# What does a DUF4248 domain-containing protein from Bacteroides want from an antibody?

The target is a DUF4248 domain-containing protein from Bacteroides, with this sequence: MEEKFKPKSYSKTELSRKYNPHLCDRSAQRTLMKWIEHNKELSEQLICTGFSKMDRLFTPRQVQLIVSFLGEP

The starting binder is an antibody Fv, its heavy chain marked H: and its light chain L:, each numbered sequentially from its first residue: VH: QVQLQESGPGLVAPSQSLSITCTVSGFSLTINNINWVRQPPGKGLEWLGMINSLDYTFYNSALKSRLSISKDNSKSQVFLKMNSLHTDDTARYYCARLKRQPLHYWGQGTTVTVSS VL: DIVLTQSPASLSASVGETVTITCRASGNLYDMLAWYQQKQGKSPQLLVYYGSRRADGVPSRFSGSGSGTQYSLKINSLQPDDFGSYYCQHFSSSKTFGGGTKLEIK

In silico complex, binder last:
């Protein structure tokens, strides 16, 4: 069975909407960033990739890390 | 459709090892995590561990020395191994998949009895 | 590791009543708390996640609330199909479960 989510580069907005499709963009982004912040192992591994809260995009590597901890959106 | 199905030995003697296979369909293990949960008869749920899409493993700290989780992405299979079984390890063993963090998709579970 | 304490451990109630089950945590969960229903002989089913969001297809008579270290699941207008066990879970890397609450319908 072919899977529908593809681990590529996403903007914070795009990925946040996939995780919280019923929230507005700002709330969806805040929620995803809150989940990342309170998952210590994910946060630490994202920092190791050079991630900054000011970045607008997640790289494919960062998307794989997020999905590897939070599951497929 | 997303499916998970556990296959295990049924009956195992104490001090031996348990091996259970979770076969999945409708999604890829290259981007999804599989969690293992067990439930002794008449008792609550206990999380055992997880293997993530990048092959990292995480274990319940109380059981870590006895557990090993591995997978084969090409076969869509995840494997749970538990060593040095006790009768207290008698339980129904489930595999489950995350969606948006909580365990949204569960297999039917497989019962393992540890008895002489 | 965070310890979750559910109460009550068991509960009997009549159809049409409203019941509340609680989950107390040894530390702040930051709303990363789920509720599951398990009917006898079946796999657990997700009811509520992030403390208060209902999963798809879950009737509105199920509601979650709380924050910090204390969370509750409320079941309004209890139906015969609601009997079974209920579990809270902190969905962190350790995925800790509460001890469960058995709900019996009279």
């Amino acid at each position: 069975m072919e899977e529908k989510f593809k681990p590529k580069s996403y903007s914070k907005t795009e990925l946040s909407r996939k995780y919280n499709p019923h929230l507005c963009d700002r709330s969806a982004q805040r929620t995803l960033m809150k989940w990342i912040e309170h998952n210590k192992e994910l946060s630490e591994q994202l920092i190791c990739t050079g991630f900054s809260k000011m970045d607008r995009l997640f790289t494919p590597r960062q998307v794989q890390l997020i999905v590897s901890f939070l599951g497929e959106p | 459709q997303v499916q998970l199905q556990e296959s295990g030995p049924g009956l195992v003697a104490p001090s031996q090892s348990l091996s259970i296979t979770c076969t999945v369909s409708g999604f890829s293990l290259t981007i999804n995590n599989i969690n293992w949960v067990r439930q002794p008869p008449g008792k609550g749920l206990e999380w055992l561990g997880m293997i993530n899409s990048l092959d990292y493993t995480f274990y319940n700290s109380a059981l870590k020395s006895r557990l090993s989780i591995s997978k084969d992405n090409s076969k869509s299979q995840v494997f749970l191994k538990m060593n040095s079984l006790h009768t207290d390890d008698t339980a129904r063993y489930y595999c489950a998949r995350l969606k948006r963090q909580p365990l949204h998709y569960w297999g039917q579970g497989t019962t393992v009895t540890v008895s002489s | 590791d965070i310890v979750l304490t559910q109460s009550p451990a068991s509960l009997s109630a009549s159809v049409g009543e409203t019941v509340t089950i609680t989950c107390r945590a040894s530390g702040n969960l930051y709303d990363m708390l789920a509720w599951y229903q398990q009917k006898q002989g079946k796999s657990p089913q997700l009811l509520v996640y992030y403390g208060s969001r209902r999963a798809d297809g879950v009737p509105s008579r199920f509601s979650g609330s709380g924050s910090g270290t204390q969370y509750s699941l409320k079941i309004n207008s209890l139906q015969p199909d609601d009997f079974g066990s209920y579990y809270c879970q902190h969905f962190s890397s350790s995925k800790t479960f509460g001890g469960g609450t058995k709900l019996e319908i009279k």

Every structure described here, and every gain, loss or absence of change, is a computational estimate and not a laboratory measurement.

## 1. What happens if H:Asn33 to Arg is combined with H:Leu98 to Met?

In the parent, H:Asn33 in CDR-H1 hydrogen-bonds through its side chain to the backbone of the target's Ser68 and also rests against that residue. H:Leu98, in CDR-H3, only grazes the target's Phe69, Gly71 and Glu72. The variant with both mutations ranks far lower, so the parent stays. Neither new side chain is placed with confidence, so the contacts cannot explain the result. Arg is much larger than Asn and carries a charge, which may be hard to fit beside Ser68, but the pair is not separated here.

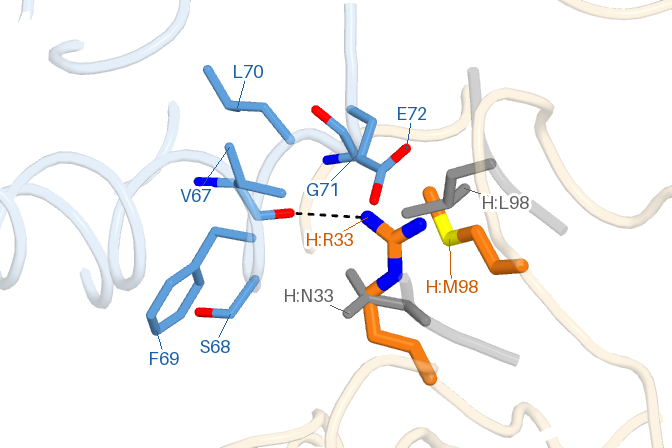
Close-up of H:Asn33 to Arg and H:Leu98 to Met near target residues Ser68, Phe69, Leu70 and Glu72, with the old side chains gray, the new ones orange and the target's residues blue. Dashes in these pictures mark polar contacts in a single prediction; some don't hold up in repeat predictions, and the text doesn't count them.

## 2. Can H:Asn32 become Tyr while L:Tyr30 becomes Lys?

H:Asn32 in CDR-H1 hydrogen-bonds to the target's Glu72 and lies against it. L:Tyr30 in CDR-L1 sits against the target's His38. With both mutations, the variant is predicted to bind worse than the parent, which is kept. H:Tyr32 now touches the target's Val67 as well as Glu72, but the hydrogen bond is gone. L:Lys30 still reaches His38, and H:Leu54 loses its contact with Ser68. Losing a polar partner for the acidic Glu72 is a plausible cost, though the light-chain change may share the blame.

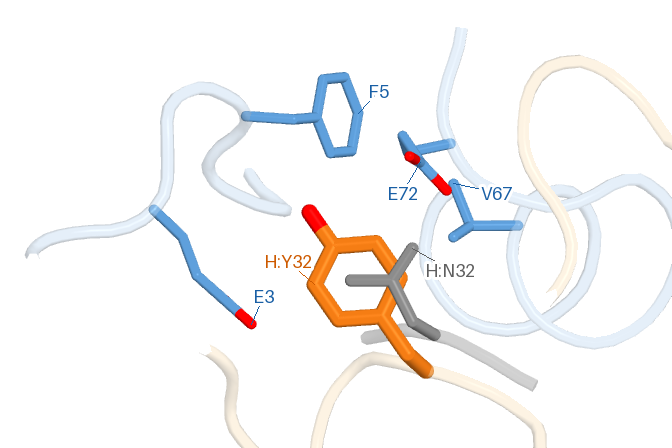
Close-up of H:Asn32 to Tyr, with target residues Glu3, Phe5, Val67 and Glu72.

## 3. Do H:Ser53 to Val and L:Asp31 to Glu add useful contacts?

H:Ser53 in CDR-H2 grazes the target's Gln64 and Ser68, while L:Asp31 in CDR-L1 comes only loosely near the target's Lys34. The predicted effect of the two mutations is negative, and the parent is unchanged. This happens even though both residues gain contacts: H:Val53 settles against Gln64 and Ser68, and L:Glu31 forms a salt bridge with Lys34. Meanwhile, the neighboring H:Leu54 loses its hold on the same Gln64 and Ser68. Perhaps the bulkier Val takes over a surface that Leu was already using.

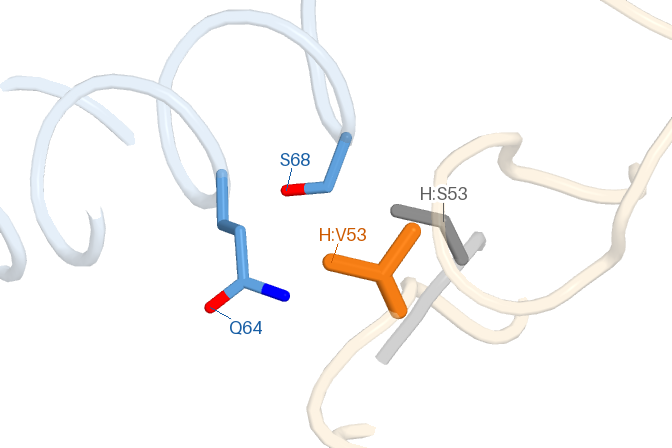
Close-up of H:Ser53 to Val beside target residues Gln64 and Ser68.

## 4. How do H:Ser28 to Lys and H:Leu98 to Asn fare?

H:Ser28 in CDR-H1 has no lasting contact with the target. H:Leu98 is again the CDR-H3 residue grazing Phe69, Gly71 and Glu72. This variant is predicted to bind far worse, and the parent holds its place. Both new side chains are modelled without confidence, so no contact accounts for the drop. One possibility is that polar Asn suits the surroundings of Phe69 less well than greasy Leu, but Lys28 changes at the same time.

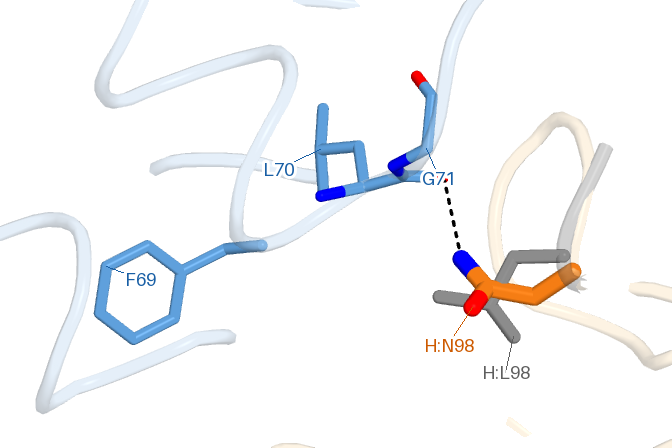
Close-up of H:Leu98 to Asn near target residues Phe69, Leu70 and Gly71.

## 5. Does L:Phe91 to Tyr matter if the residue does not touch the target?

L:Phe91 lies in CDR-L3 and makes no steady contact with the target. The mutation adds only a hydroxyl group to the ring. The variant ranks higher and becomes the new parent, carrying L:Tyr91 forward. Tyr91 makes no steady target contact either. Nearby, L:Tyr50 now reaches the target's Thr31 and L:Arg53 reaches Leu23. As this is the only mutation, the predicted gain belongs to it, but these small shifts do not fully explain how it arises.

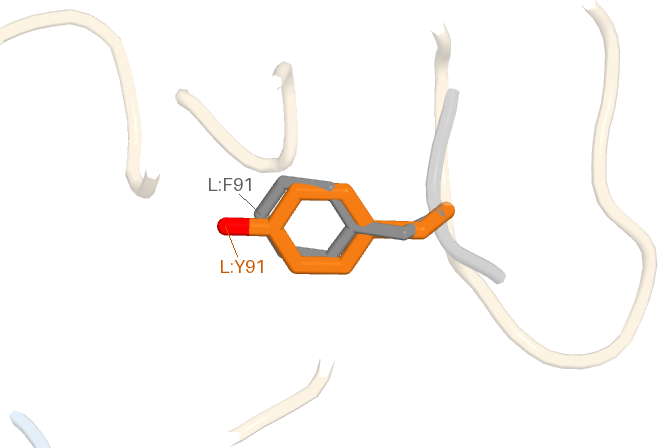
Close-up of L:Phe91 to Tyr, with no target residue close enough to be drawn.

## 6. Is there room to trim H:Ile31 to Val and change H:Ser53 to Asn?

H:Ile31 in CDR-H1 lies against the target's Pro7, and H:Ser53 grazes Gln64 and Ser68. Together the mutations are predicted to weaken binding greatly, so the parent remains. H:Val31 keeps Pro7, H:Asn53 makes firmer contact with Ser68, and H:Asn33 also touches Ser68. Against that, H:Tyr56 loses its hydrogen bond to Gln45 and its contact with Phe69, and L:Arg53 lets go of Leu23. These losses fit the direction of the result, but hardly explain its size or say which mutation is responsible.

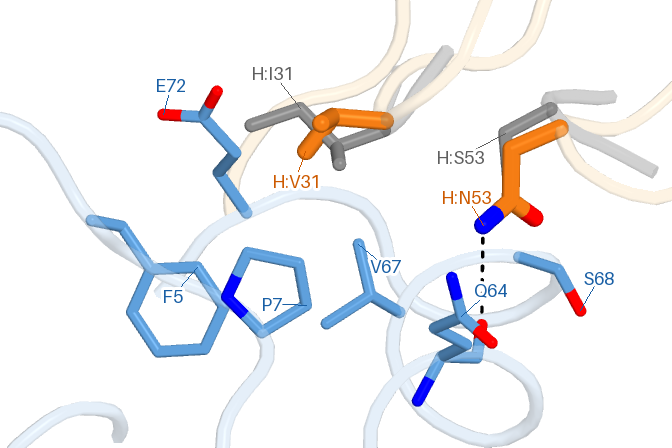
Close-up of H:Ile31 to Val and H:Ser53 to Asn, with target residues Pro7, Gln64, Ser68 and Glu72 among those drawn.

## 7. What if H:Leu54 shrinks to Val and L:Tyr50 turns into Gln?

H:Leu54 in CDR-H2 touches the target's Gln64, Leu65 and Ser68. L:Tyr50 in CDR-L2 lies against Thr31 and Trp35. The predicted effect is close to neutral, and the parent is retained. H:Val54 keeps only Gln64, as expected of a shorter side chain, and L:Gln50 keeps only Trp35. L:Arg53 exchanges its contact with Leu23 for a hydrogen bond and packing with His22, which may offset part of the loss.

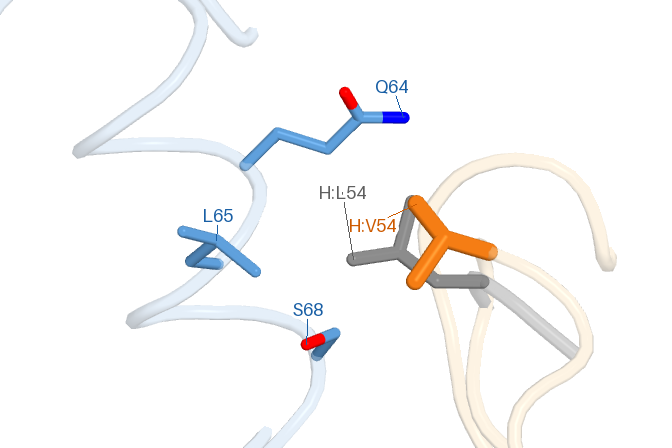
Close-up of H:Leu54 to Val beside target residues Gln64, Leu65 and Ser68.

## 8. How do H:Ser53 to Gly and L:Met32 to Phe work as a pair?

H:Ser53 still only grazes Gln64 and Ser68. L:Met32, in CDR-L1, packs against the target's Trp35. This variant is predicted to bind better than the parent and replaces it, so H:Gly53 and L:Phe32 are both carried forward. H:Gly53 merely brushes Ser68, while L:Phe32 covers His38 as well as Trp35. L:Ser92 gives up a hydrogen bond to the backbone of His38. An aromatic ring is a natural companion for Trp and His, which may favor Phe32, though the contribution of Gly53 is not isolated.

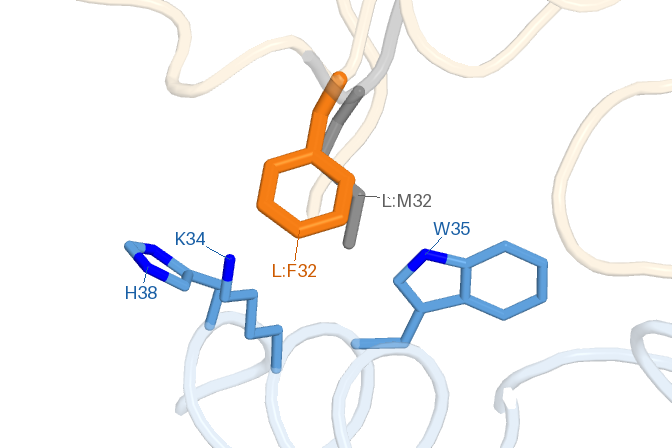
Close-up of L:Met32 to Phe among target residues Lys34, Trp35 and His38.

## 9. Can CDR-H3 take H:Leu98 to Arg together with H:Arg100 to Trp?

In this parent, H:Leu98 rests on the target's Leu70. H:Arg100 touches Tyr19, Pro21, Trp35 and Pro73, and its backbone hydrogen-bonds with that of Glu72. The variant ranks far lower, leaving the parent in place. H:Arg98 stays against Leu70 and hydrogen-bonds to its backbone, while H:Trp100 loses Pro21 and Trp35. H:Arg97 and H:Lys99 gain salt bridges with Glu2, but H:Asn32 loses Glu72 entirely and H:Lys99 leaves Pro73. Putting a charge beside greasy Leu70 is a likely handicap, although either mutation could be doing the harm.

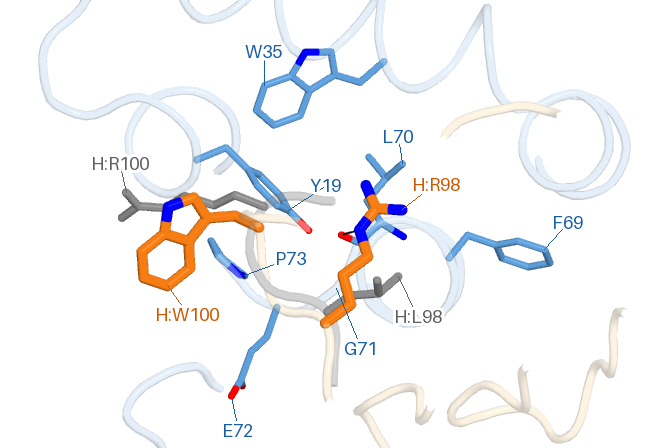
Close-up of H:Arg100 to Trp and H:Leu98 to Arg, with target residues Tyr19, Trp35, Leu70, Glu72 and Pro73 among those drawn.

## 10. Does H:Tyr56 need its hydroxyl, or will Leu do?

H:Tyr56 in CDR-H2 hydrogen-bonds to the target's Gln45 and lies against it. Swapping it for Leu leaves predicted binding about level, and the parent is kept. H:Leu56 drops Gln45 and rests on Phe69 instead, while L:Tyr49 loses contact with Trp35. A greasy contact with Phe69 may roughly pay for the missing hydrogen bond.

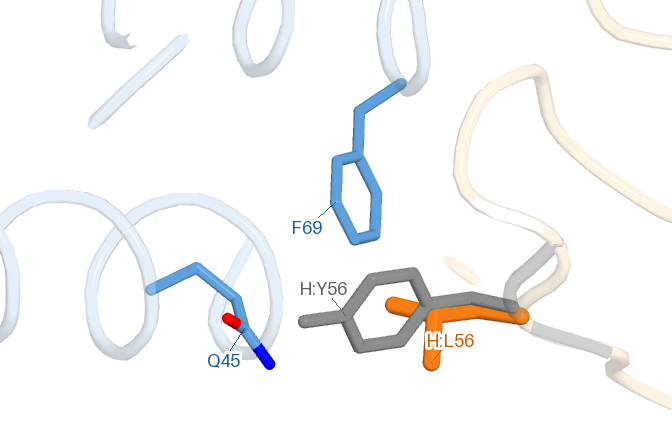
Close-up of H:Tyr56 to Leu near target residues Gln45 and Phe69.

## 11. What follows from H:Phe58 to Leu and H:Leu98 to Ile?

H:Phe58 in CDR-H2 lies against the target's Glu41 and Phe69, and H:Leu98 rests on Leu70. The two mutations together are predicted to strengthen binding, and the variant becomes the parent with both H:Leu58 and H:Ile98. H:Leu58 now only skims Glu41, whereas H:Ile98 touches Gly71 as well as Leu70. Around them, H:Met50 reaches Phe69, H:Ile31 reaches Glu72, and H:Tyr56 moves from Gln45 to Glu41. L:Tyr49 loses Trp35. The smaller Leu may leave Phe69 open to Met50, but the credit belongs to the pair.

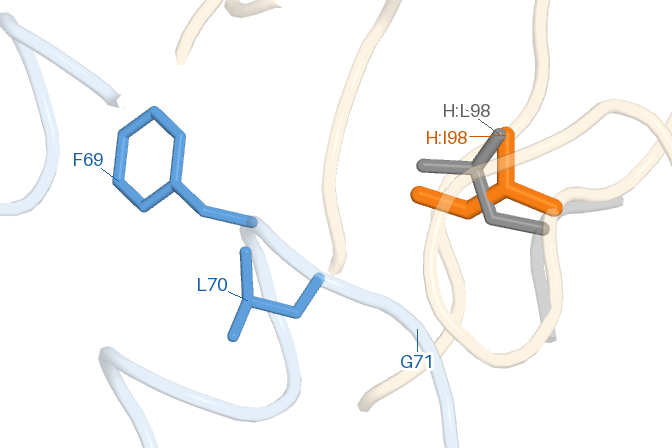
Close-up of H:Leu98 to Ile beside target residues Phe69, Leu70 and Gly71.

## 12. Are H:Ser28 to Gly and H:Arg97 to Lys tolerated?

H:Ser28 has no steady target contact, while H:Arg97 in CDR-H3 holds a salt bridge with the target's Glu72. The variant ranks level with the parent, which is not replaced. H:Lys97 preserves the salt bridge, as its positive charge would suggest. The backbone of H:Gly28 gains a hydrogen bond to Glu3, but H:Ile31 loses Glu72 and H:Asn32 loses its hydrogen bond there. Those changes may cancel out.

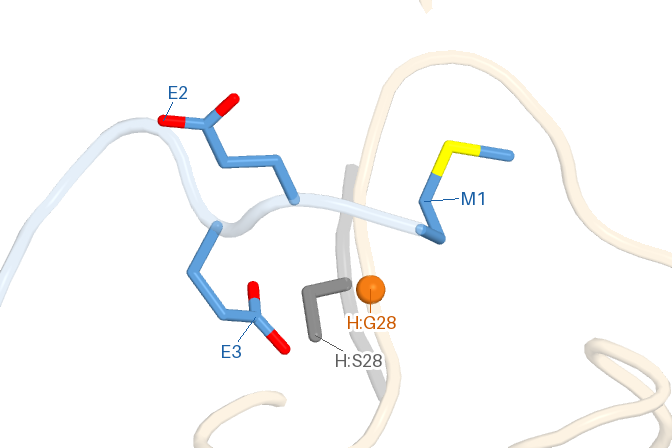
Close-up of H:Ser28 to Gly near target residues Met1, Glu2 and Glu3.

## 13. How much depends on L:Arg53 when it becomes His?

L:Arg53 in CDR-L2 hydrogen-bonds to the target's Asn20. With His in its place, the predicted effect is neutral, and the parent stands. H:His53 would be a different site; here L:His53 just brushes Asn20. The lost hydrogen bond therefore seems to contribute little, perhaps because it is a single polar contact.

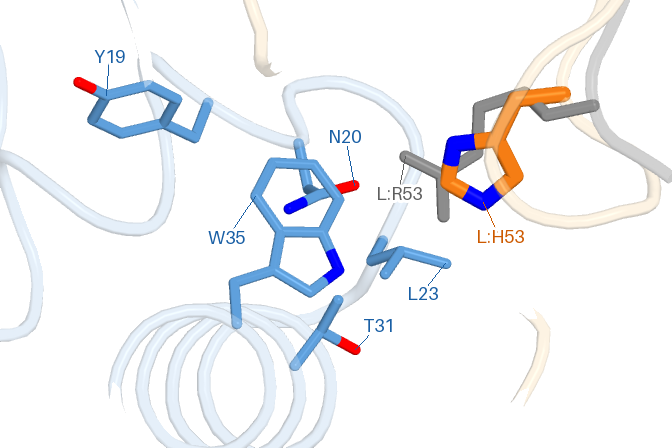
Close-up of L:Arg53 to His, with target residues Tyr19, Asn20, Leu23, Thr31 and Trp35.

## 14. What do H:Tyr56 to Phe and H:Ile98 back to Leu change?

H:Tyr56 now lies against the target's Glu41 and Phe69, and H:Ile98 against Leu70 and Gly71. The variant is predicted to bind about as well as the parent, which remains. Both new residues keep those contacts. Elsewhere, H:Ile31 loses Glu72, H:Met50 loses Phe69, and H:Arg100 loses its backbone hydrogen bond with Leu70. Phe and Leu are close in size and greasiness to the residues they replace, which fits the small net effect.

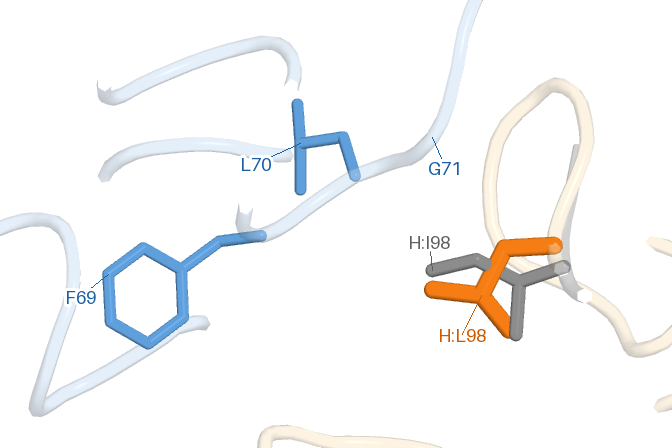
Close-up of H:Ile98 to Leu near target residues Phe69, Leu70 and Gly71.

## 15. Can an aromatic ring replace the charge in H:Arg100 to Phe?

The side chain of H:Arg100 hydrogen-bonds to the backbone of the target's Lys18 and touches Pro21 and Pro73, while its backbone pairs with Leu70 and Glu72. The variant is predicted to bind worse, so Arg stays in the parent. H:Phe100 gains Tyr19 and Trp35 and keeps Pro73, but loses the bond to Lys18 and the backbone link to Glu72. H:Arg97 also loses its salt bridge with Glu72, H:Lys99 leaves Pro73, and H:Gln101 trades Trp35 for a hydrogen bond to Asn39. L:Phe32 gains Lys34. Phe cannot replace the polar reach of Arg, a likely part of the cost.

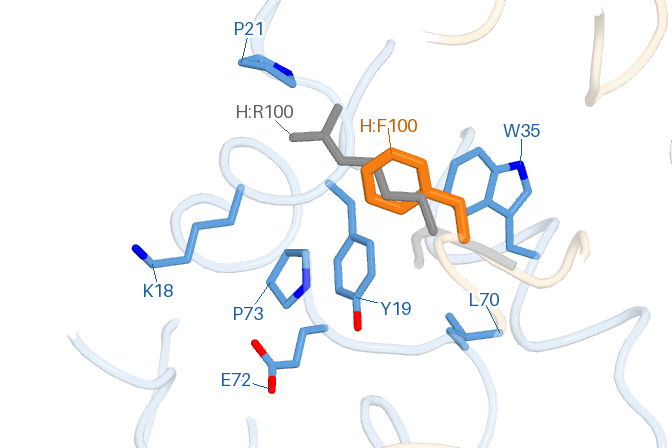
Close-up of H:Arg100 to Phe, with target residues Lys18, Tyr19, Trp35, Glu72 and Pro73 among those drawn.

## 16. Is bigger better for H:Ile98 to Trp?

H:Ile98 sits against the target's Leu70 and Gly71. This single mutation is predicted to weaken binding by a large margin, and the parent keeps Ile. H:Trp98 still touches Leu70 and hydrogen-bonds to its backbone, but it loses Gly71. H:Arg100 also loses its hydrogen bonds to the backbones of Lys18 and Leu70. Trp is far bulkier than Ile, so it probably crowds this part of CDR-H3.

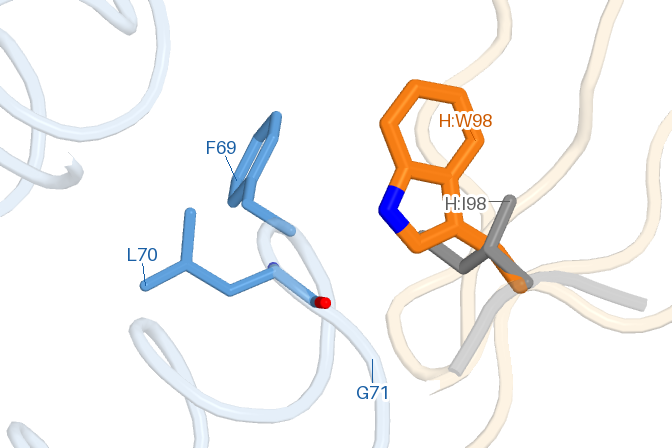
Close-up of H:Ile98 to Trp beside target residues Phe69, Leu70 and Gly71.

## 17. What if H:Asn32 becomes Tyr and H:Leu58 returns to Phe?

H:Asn32 hydrogen-bonds to the target's Glu72 and lies against it, while H:Leu58 only skims Glu41. The variant ranks far below the parent, which is unchanged. H:Tyr32 touches Val67 and Glu72 without the hydrogen bond, and H:Phe58 regains Glu41 and Phe69. New hydrogen bonds link H:Asn52 to the backbone of Ser68 and H:Tyr56 to Gln45, which H:Tyr56 also touches. In exchange, H:Ile31 loses Glu72, H:Met50 loses Phe69, and L:Ser93 loses its hydrogen bond to Glu41. Asn may simply suit acidic Glu72 better, but Phe58 could be equally to blame.

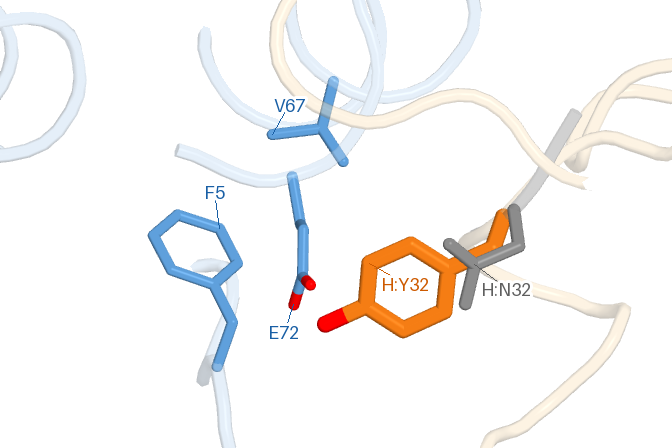
Close-up of H:Asn32 to Tyr near target residues Phe5, Val67 and Glu72.

## 18. Do two His residues help, at H:Ser28 and H:Asn52?

H:Ser28 makes no steady target contact, and H:Asn52 in CDR-H2 rests on the target's Ser68. With both changed to His, the variant is predicted to bind worse, and the parent is kept. H:His28 still finds no steady partner. H:His52 touches Phe69 as well as Ser68, and H:Arg100 gains a hydrogen bond to the backbone of Tyr19. However, H:Ile31 loses Glu72, H:Met50 loses Phe69, and H:Leu54 loses Ser68. The larger His52 may displace these neighbors.

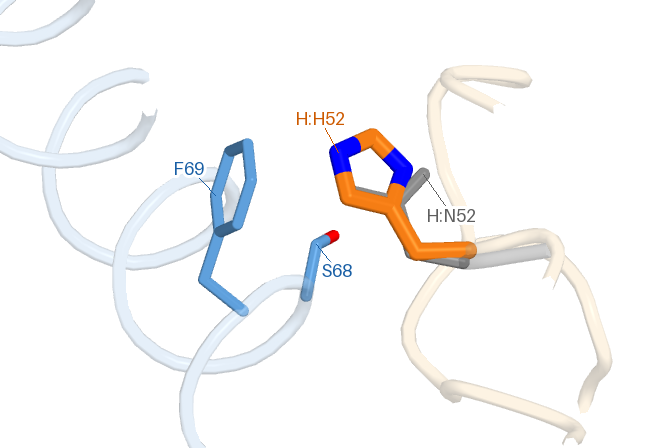
Close-up of H:Asn52 to His beside target residues Ser68 and Phe69.

## Which design comes out on top?

The overall best is the parent left standing after the eighteenth trial. It differs from the start by L:Phe91 to Tyr, H:Ser53 to Gly, L:Met32 to Phe, H:Phe58 to Leu and H:Leu98 to Ile, and it is predicted to bind far better than the start. Its full sequence is: VH: QVQLQESGPGLVAPSQSLSITCTVSGFSLTINNINWVRQPPGKGLEWLGMINGLDYTLYNSALKSRLSISKDNSKSQVFLKMNSLHTDDTARYYCARIKRQPLHYWGQGTTVTVSS VL: DIVLTQSPASLSASVGETVTITCRASGNLYDFLAWYQQKQGKSPQLLVYYGSRRADGVPSRFSGSGSGTQYSLKINSLQPDDFGSYYCQHYSSSKTFGGGTKLEIK

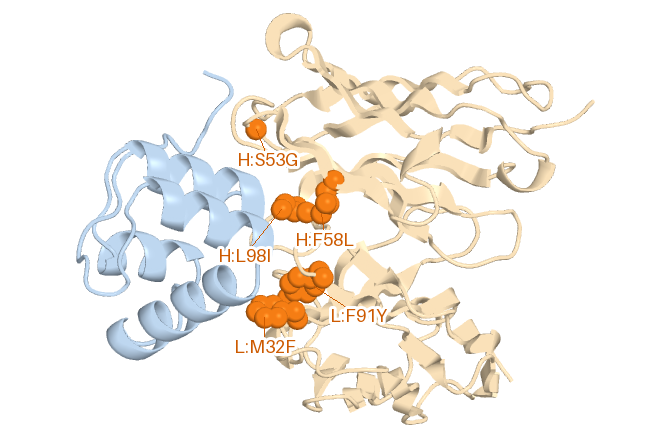
The whole final complex, with the target pale blue, the binder pale orange, and the side chains that differ from the start shown as orange spheres.

## So what does this target want from a binder?

The predictions favor a CDR-H3 that combines charge with a compact greasy residue. At H:98, beside Leu70 and Gly71, Ile and Leu both serve, while Trp alone is strongly unfavorable. Met, Asn and Arg also appear in poor variants, but always with a second mutation. At H:97, a positive charge facing Glu72 looks useful, and Lys can stand in for Arg. At H:100, Arg is preferred to Phe.

In CDR-H1, the predictions favor keeping Asn at H:32 to meet Glu72, and Asn at H:33 to bond with the backbone of Ser68. The evidence is suggestive only, since every change there came with another. In CDR-H2, small Gly at H:53 and Leu at H:58 belong to improved designs, but neither is tested alone. H:56 is forgiving: Tyr, Leu and Phe come out about equal in the variants tried.

On the light chain, an aromatic residue at L:32 suits Trp35 and His38, again with its share of the gain unproven. Tyr at L:91 helps by itself without touching the target, while L:53 accepts either Arg or His.

What the predictions advise against is bulk at H:98 and the loss of Arg at H:100. They also caution against counting contacts: several variants gain a salt bridge or hydrogen bond and still rank lower, often as neighboring residues lose their hold.